# A nanobody against a helical face of YfgM

The surface this nanobody covers is a largely helical face of the YfgM family protein from Kingella kingae, where aromatic rings and small aliphatic side chains lie among a few polar groups. All structures and outcomes here are computed rather than measured, with each binding change reflecting a prediction of how good the variant's interface is.

The target sequence is MFDSDITRRSGGGVSLGTENQKAAFFQAQAAQNLANVLLQQKKFDDALAVLNTPVEESFAPVMNEIKGDVLAAQGKTKEAADAYKLALDKLPENSPSRELVQLKAGQL

The starting nanobody is QLQLVESGGGLVQAGGSLRLSCTASGSTIGMGWFRQGPGKEREFVAYIESLLGSTYYADSVKGRFTISRDNAKNTLYLQMNSLKSEDTAVYYCAALYFDGGIKDVWGKGTRVTVSS

Backbone model:
């Protein structure tokens, strides 16, 4: 009987303590949705804190895109470009959002 | 510190219904129910995210259980219909919330016993 799991990531991950896969999925969804709300409210430091939540690789592109958006809104152009590049590097091949992320990166 | 208070557990006959409640002391990003049966590991039951209201269910409860939330009261509900003896467990409310980062919190649990 293994996989009592329960591991918390160093550096601030969140776990529901019952089932790591489900907790990781809900945590990634929460991070994505909350970071966008905080960005709209111009709470940039809080948005970045949320975006540091550990997530499964499948969520990395959208998290890096939002991180780019927050950094760009702060005027941190070089860091925003780096975040958008990471998002593009990890986007699924069939994602319709690639052109949008490229446009955002080009407008820095 | 966010706090969760569950209520609504009890003894119920198989085939019956029960409604659990969980009240949060503040805003949440999402809330859910987990359960732990005798001698079993804790398992996911249902989850609802606060912003869009999207709902998620374990396969074992789909069609029988309904999760909902009253945002005005910061209260999460689990309507449990067609209860089976396998649903006997301690039911825990859990929430995700923001406090300098995403954090989780758990209620103390409410006991549900389904008798045949």
């Amino acid at each position: 009987m293994f996989d009592s799991d329960i591991t918390r990531r160093s550096g601030g991950g969140v776990s529901l303590g019952t089932e790591n896969q489900k907790a990781a999925f809900f945590q990634a969804q929460a991070a994505q949705n909350l970071a966008n709300v905080l960005l709209q409210q111009k709470k940039f430091d809080d948005a970045l804190a949320v975006l540091n939540t550990p997530v499964e690789e499948s969520f990395a592109p959208v998290m890096n895109e939002i991180k780019g958006d927050v950094l760009a809104a702060q005027g941190k152009t070089k860091e925003a470009a780096d975040a958008y590049k990471l998002a593009l590097d990890k986007l699924p091949e069939n994602s319709p959002s690639r052109e949008l992320v490229q446009l955002k990166a080009g407008q820095l | 510190q966010l706090q969760l208070v569950e209520s609504g557990g009890g003894l119920v006959q198989a085939g019956g219904s029960l409604r659990l409640s969980c009240t949060a002391s503040g805003s949440t990003i999402g809330m859910g129910w987990f359960r732990q049966g005798p001698g079993k590991e804790r398992e996911f039951v249902a989850y609802i995210e606060s912003l869009l209201g999207s709902t998620y269910y374990a396969d074992s409860v789909k069609g029988r259980f309904t999760i909902s939330r009253d945002n005005a009261k910061n209260t999460l509900y689990l309507q449990m219909n067609s209860l089976k003896s396998e649903d006997t467990a301690v039911y825990y409310c859990a929430a995700l919330y923001f406090d300098g980062g995403i954090k989780d919190v758990w209620g103390k649990g409410t006991r549900v016993t389904v008798s045949s």

Residues are numbered sequentially along each chain, not by an antibody scheme. Every swap is made in the binder, and each design is built from and compared with the best one so far, called the reference.

## The CDR2 region and the end of CDR3

Binder Glu49, in CDR2, hydrogen bonds to target Asn33. Is the Glu49Gly design expected to keep, gain or lose binding?

It is expected to lose binding, so the starting design remains the reference. The variant cannot be placed on the target with confidence. Glycine has no side chain to reach target Asn33, and it may also make the loop too flexible.

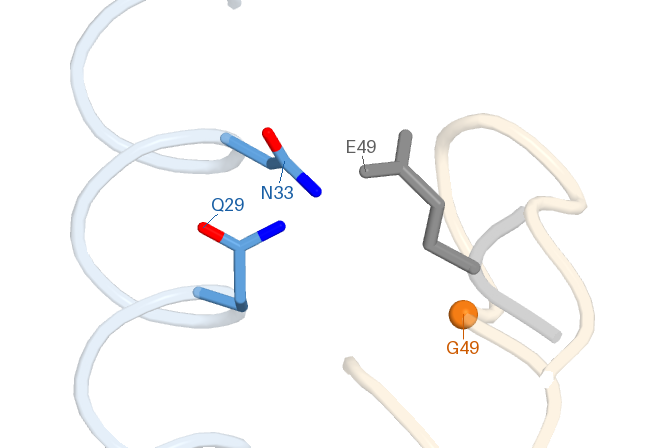
Glu49Gly is shown beside target Gln29 and Asn33, with the old side chain in gray, the new residue in orange and the target's residues in blue. The close-ups each come from a single predicted structure, whose polar contacts are dashed; a bond that most other predictions lack is treated as absent in the text.

Binder Asp104, near the end of CDR3, makes no lasting contact with the target. Is Asp104Ser a neutral change as far as binding goes?

No, it is predicted to be beneficial, and this design becomes the reference. The serine rests against target Phe2, while binder Phe34 gains a contact with target Glu19. A small, uncharged side chain probably sits more comfortably beside an aromatic ring than a carboxylate does.

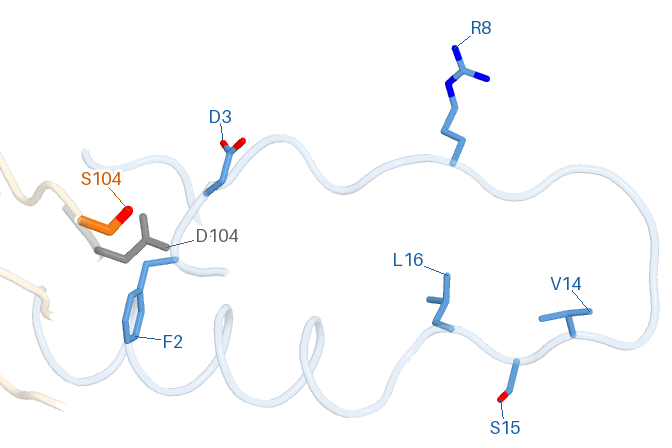
Asp104Ser is shown with target Phe2, Asp3, Arg8 and the stretch from Val14 to Leu16.

Binder Tyr47, on the strand leading into CDR2, lies against target Phe2 and Phe26. With Tyr47Ile swapped in, does the binder hold onto the target any differently?

Yes, its predicted hold weakens, and the swap is dropped. No reliable bound arrangement emerges. Isoleucine is hydrophobic, but its short, branched shape likely cannot replace a flat ring against two phenylalanines.

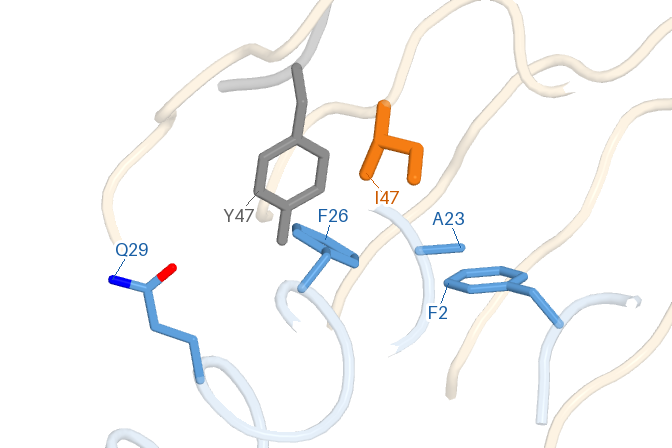
Tyr47Ile is shown with target Phe2, Ala23, Phe26 and Gln29.

Tyr47Gln puts a polar amide in place of the same ring beside target Phe2 and Phe26. Would this design bind less well than the reference?

Yes, far less well in the prediction, so the tyrosine stays. The placement is again uncertain. Glutamine offers neither a ring nor the nonpolar surface of isoleucine, which may explain the larger loss.

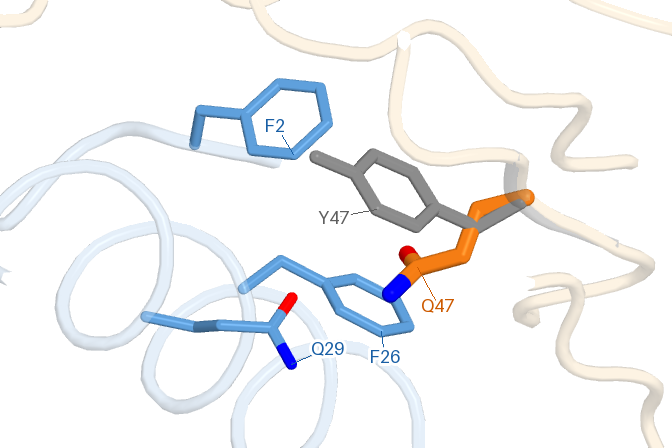
Tyr47Gln is laid onto the reference's pose, with target Phe2, Phe26 and Gln29.

## CDR3, the target helix and the target's N-terminus

Binder Ile102 touches target Ala30, Ala31 and Val50. Does the Ile102Leu design bind more tightly or more loosely than the reference?

It is predicted to bind more tightly and becomes the reference. Leucine keeps both target alanines and trades target Val50 for Gln27. Because it branches farther from the backbone, it may fit better over the shallow surface the alanines leave on the helix.

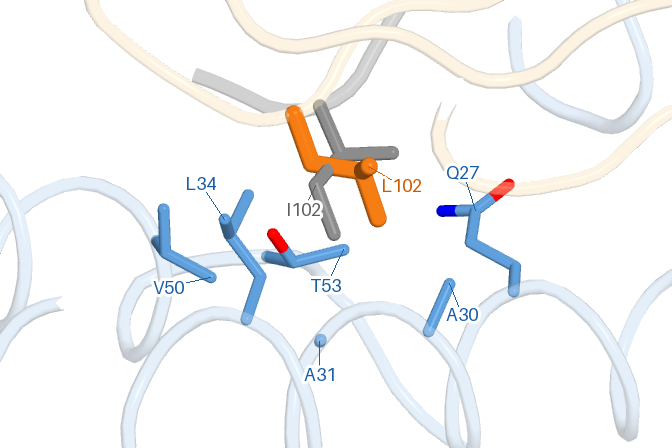
Ile102Leu is shown with target Gln27, Ala30, Ala31, Leu34, Val50 and Thr53.

Binder Ser104 now sits against target Met1 and Phe2 and hydrogen bonds to the latter's backbone. Should we expect Ser104Tyr to keep, gain or lose binding?

A loss is expected, and the serine stays. Tyrosine instead contacts target Ala23 and Gln27, hydrogen bonding to the alanine's backbone. Binder Leu96 picks up target Gln27, but both it and binder Ala94 lose target Phe2. The large ring seems to displace the target's N-terminus.

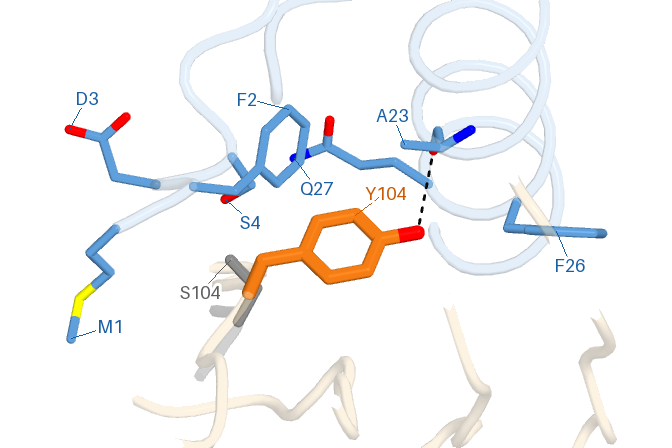
Ser104Tyr is shown with target Met1 through Ser4, Ala23, Phe26 and Gln27.

Ser104Asp replaces that same serine, next to target Met1 and Phe2, with the original aspartate. Is this swap neutral for binding?

No, it is predicted to be detrimental and is not kept. Aspartate touches both target residues and hydrogen bonds to their backbones, while binder Ile29 loses target Leu34. The local contacts do not explain the decline. Partly burying a charge, or bringing it near target Asp3, may cost more than the hydrogen bonds return.

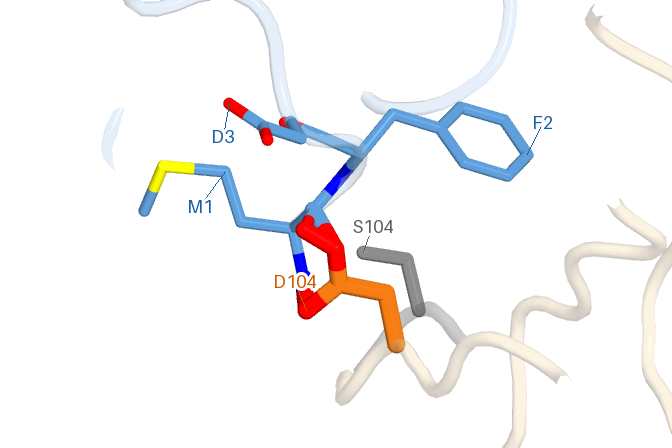
Ser104Asp is shown with target Met1, Phe2 and Asp3.

Binder Leu102 covers target Gln27, Ala30 and Ala31. If we swap in Leu102Asp, does the binder's hold change?

Yes, the modelled hold weakens greatly, so leucine is retained. The complex has no dependable geometry. Alanine methyl groups cannot replace the water a carboxylate gives up on burial, so this patch probably needs a nonpolar partner.

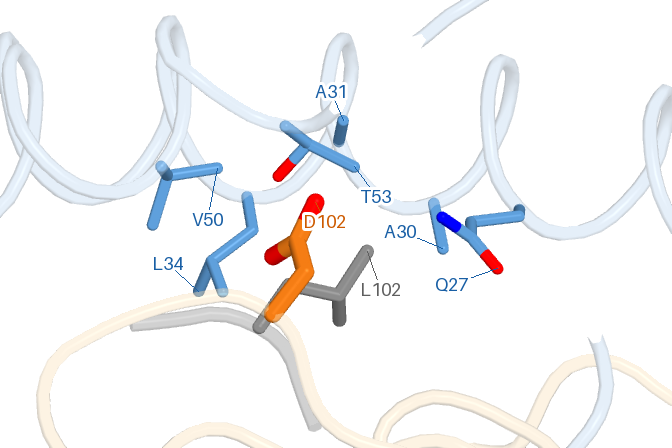
Leu102Asp is laid onto the reference's pose, with target Gln27, Ala30, Ala31, Leu34, Val50 and Thr53.

Binder Ala95, at the base of CDR3, only grazes target Phe2. Would the Ala95Ile design bind less well than the reference?

Yes, it is predicted to bind far less well, and the alanine stays. Without a trustworthy bound structure, contacts cannot show why. A bulky, branched side chain may crowd the base of the loop and disturb the neighbors that face the target.

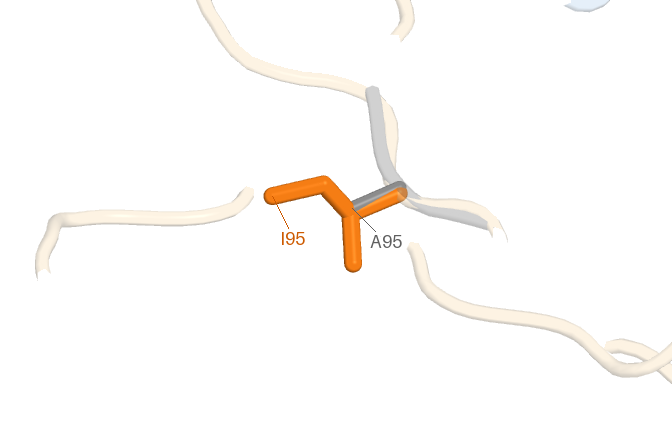
Ala95Ile is laid onto the reference's pose, with no target residue close enough to be drawn.

## Around the three loops

Binder Thr55, at the far end of CDR2, has no consistent contact with the target. Does Thr55Ile make binding tighter or looser?

The computed binding is tighter, and this design becomes the reference. Isoleucine makes no consistent contact either, although binder Leu51 now meets target Asn33. Direct contacts do not explain the gain, which may come from a shift in how CDR2 sits.

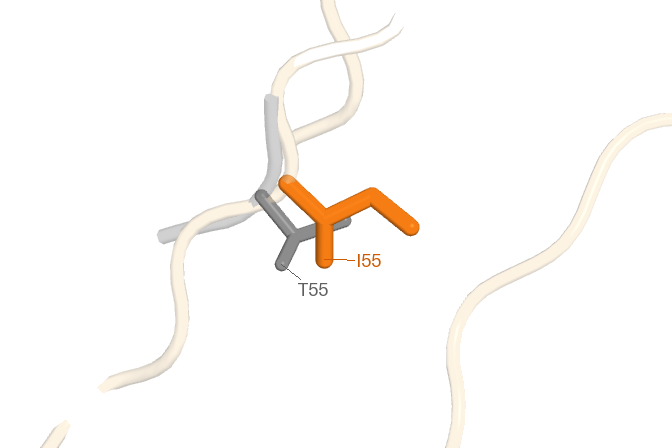
Thr55Ile is shown with no target residue close enough to be drawn.

Binder Tyr56 lies against target Phe25 and Phe26 and hydrogen bonds to target Gln29. In CDR3, binder Phe98 touches target Leu34, Asp46 and Val50. Is a design with both Tyr56Ser and Phe98Tyr likely to keep, gain or lose binding?

A large loss is predicted, and neither swap is carried forward. The binder finds no convincing position on the target. Serine removes a ring from an aromatic patch, and tyrosine adds a hydroxyl to a mostly nonpolar one. Either could hurt, and this design does not separate them.

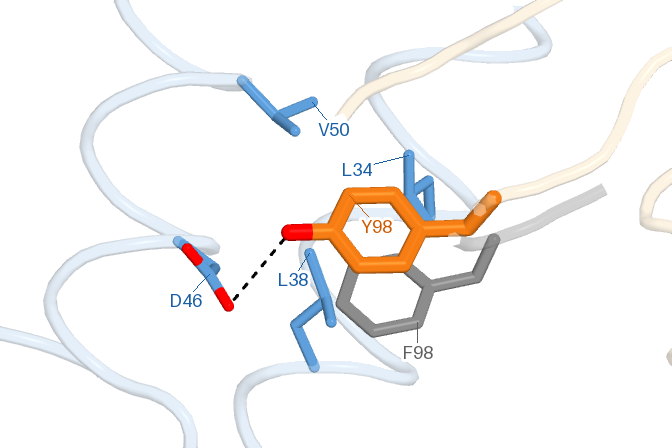
Phe98Tyr, one of the two swaps, is shown with target Leu34, Leu38, Asp46 and Val50.

Binder Ile29, in CDR1, contacts target Ala30 and Leu34. Is trimming it by one carbon, as Ile29Val does, a neutral change?

No, it is computed to be beneficial, and the design becomes the reference. Valine keeps only target Leu34, while binder Leu96 regains contact with target Phe26. The smaller side chain may let the neighboring CDR3 settle against the helix.

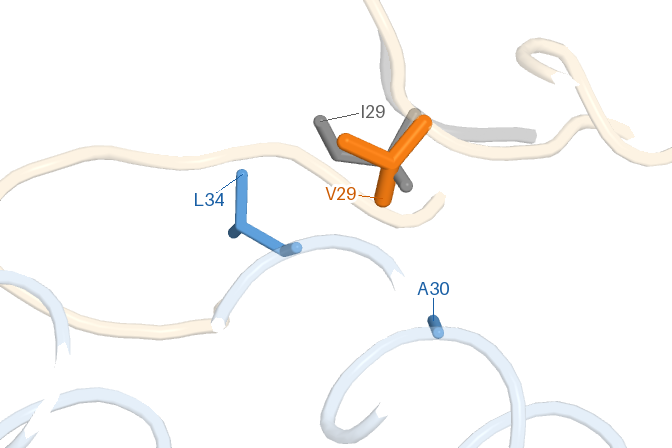
Ile29Val is shown with target Ala30 and Leu34.

## The hydrophobic face and its polar rim

Binder Phe98 now reaches target Leu34, Leu38, Asp46 and Val50, while binder Ser104 touches target Phe2 and hydrogen bonds to its backbone. With Phe98Tyr and Ser104Tyr together, does the binder hold on any differently?

Yes, its predicted hold is far weaker, and the reference stands. Binder Tyr98 hydrogen bonds to target Asp46 and keeps target Leu34 and Val50, but not Leu38. Binder Tyr104 meets target Ile6, Ala23 and Gln27, again bonding to the alanine's backbone. Binder Leu96 gains target Gln27, yet binder Ala94 and Leu96 lose target Phe2, and binder Trp106 loses target Met1. This resembles the N-terminal disruption seen with Ser104Tyr alone, though both swaps may contribute.

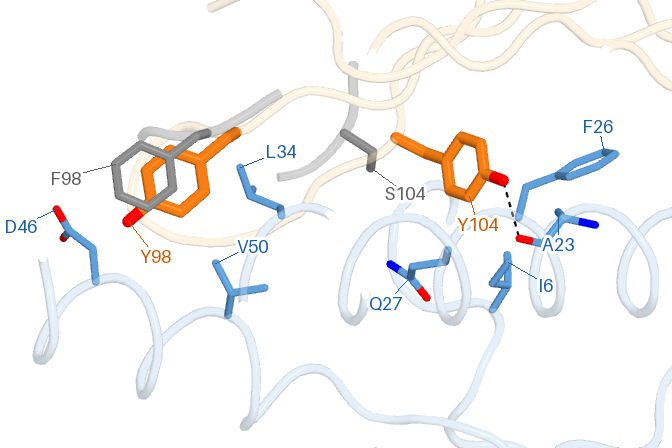
Phe98Tyr and Ser104Tyr are shown with target Ile6, Ala23, Phe26, Gln27, Leu34, Asp46 and Val50.

In the reference, binder Glu49 only brushes target Gln29 and Asn33, and binder Leu96 rests on target Phe2 and Phe26. Would a design with Glu49Asp and Leu96Phe bind less well?

No, it is predicted to bind better, and both swaps enter the reference. The aspartate hydrogen bonds to target Asn33, and the new ring spans target Phe2, Phe26, Gln27 and Ala30. Binder Val29, Leu51 and Leu52 gain target Ala30, Leu34 and Asn33, respectively. A shorter acid and a broader ring plausibly allow a closer fit, but neither can be credited alone.

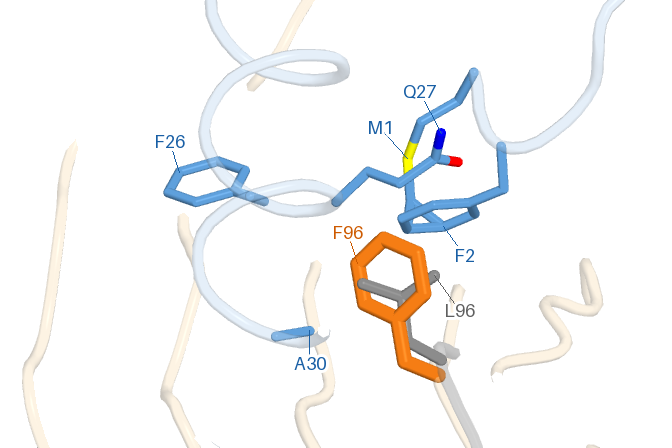
Leu96Phe, one of the two swaps, is shown with target Met1, Phe2, Phe26, Gln27 and Ala30.

Binder Phe98 still sits among target Leu34, Leu38, Asp46 and Val50. Does Phe98Tyr by itself give tighter or looser binding than the reference?

The modelled binding is looser, so phenylalanine stays. Tyrosine again hydrogen bonds to target Asp46 and loses target Leu38, keeping the other contacts. The new bond apparently does not repay the cost of fitting a hydroxyl into this mostly nonpolar site.

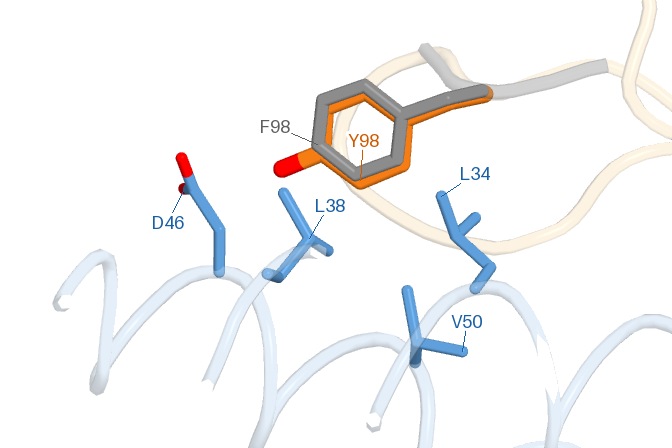
Phe98Tyr is shown with target Leu34, Leu38, Asp46 and Val50.

Binder Phe96 bridges target Phe2 and the target helix at Phe26, Gln27 and Ala30. Is Phe96Ile expected to keep, gain or lose binding?

It is expected to lose binding and is set aside. Isoleucine keeps those contacts except target Gln27. Elsewhere, binder Val29 loses target Leu34, binder Phe98 loses target Leu38, and binder Asp49 no longer hydrogen bonds to target Asn33. These scattered losses suggest that the ring helps seat all three loops.

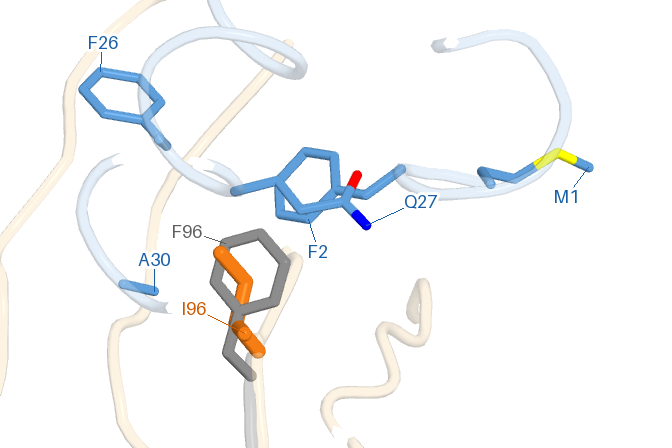
Phe96Ile is shown with target Met1, Phe2, Phe26, Gln27 and Ala30.

Binder Val105 has no stable target contact, while binder Phe98 meets target Leu34, Leu38, Asp46 and Val50. Is combining Phe98Tyr with Val105Lys neutral for binding?

No, the pair is predicted to be detrimental, and the reference is unchanged. Tyrosine once more bonds to target Asp46 and gives up target Leu38, and lysine only skims target Met1. Phe98Tyr alone also lowers predicted binding, so the lysine's own effect is unclear.

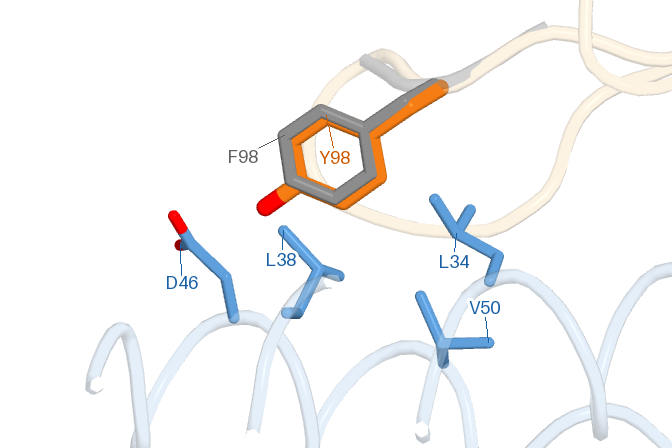
Phe98Tyr, from the design that also carries Val105Lys, is shown with target Leu34, Leu38, Asp46 and Val50.

## The whole interface

The best design overall carries Ile29Val, Glu49Asp, Thr55Ile, Leu96Phe, Ile102Leu and Asp104Ser. It is predicted to bind far better than the start, and its interface is modelled with confidence.

Its sequence is QLQLVESGGGLVQAGGSLRLSCTASGSTVGMGWFRQGPGKEREFVAYIDSLLGSIYYADSVKGRFTISRDNAKNTLYLQMNSLKSEDTAVYYCAAFYFDGGLKSVWGKGTRVTVSS

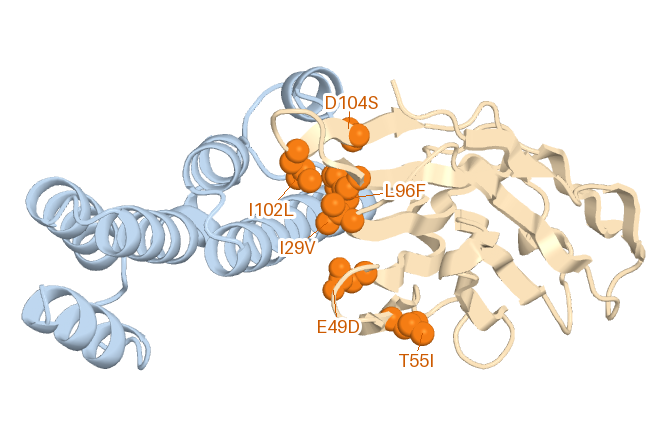
The whole final complex is shown with the target in pale blue, the binder in pale orange and the side chains that differ from the start as orange spheres.

The predictions favor a binder that covers this helical face with aromatic rings. Binder Phe44, Tyr47, Tyr56 and Phe96 gather around target Phe26, and binder Phe98 lies among target Leu34, Leu38 and Val50. Beside the rings, aliphatic shape matters: leucine at binder position 102 suits target Ala30 and Ala31, and valine at 29 suits target Ala30 and Leu34. Isoleucine is favored at binder position 55, apparently for an indirect reason.

At the rim, the favored design offers hydrogen bonds from binder Asp49 to target Asn33 and from binder Tyr56 to target Gln29. A small, neutral serine at binder position 104 leaves room for target Phe2 to lie against binder Ala94 and Phe96.

In the binder, the predictions disfavor removing the rings at 47 or 96, glycine at 49, added bulk at 95 or 104, aspartate at 102 or 104, and a hydroxyl on the ring at 98. On this surface, a new hydrogen bond is not expected to help if it comes at the cost of nonpolar fit.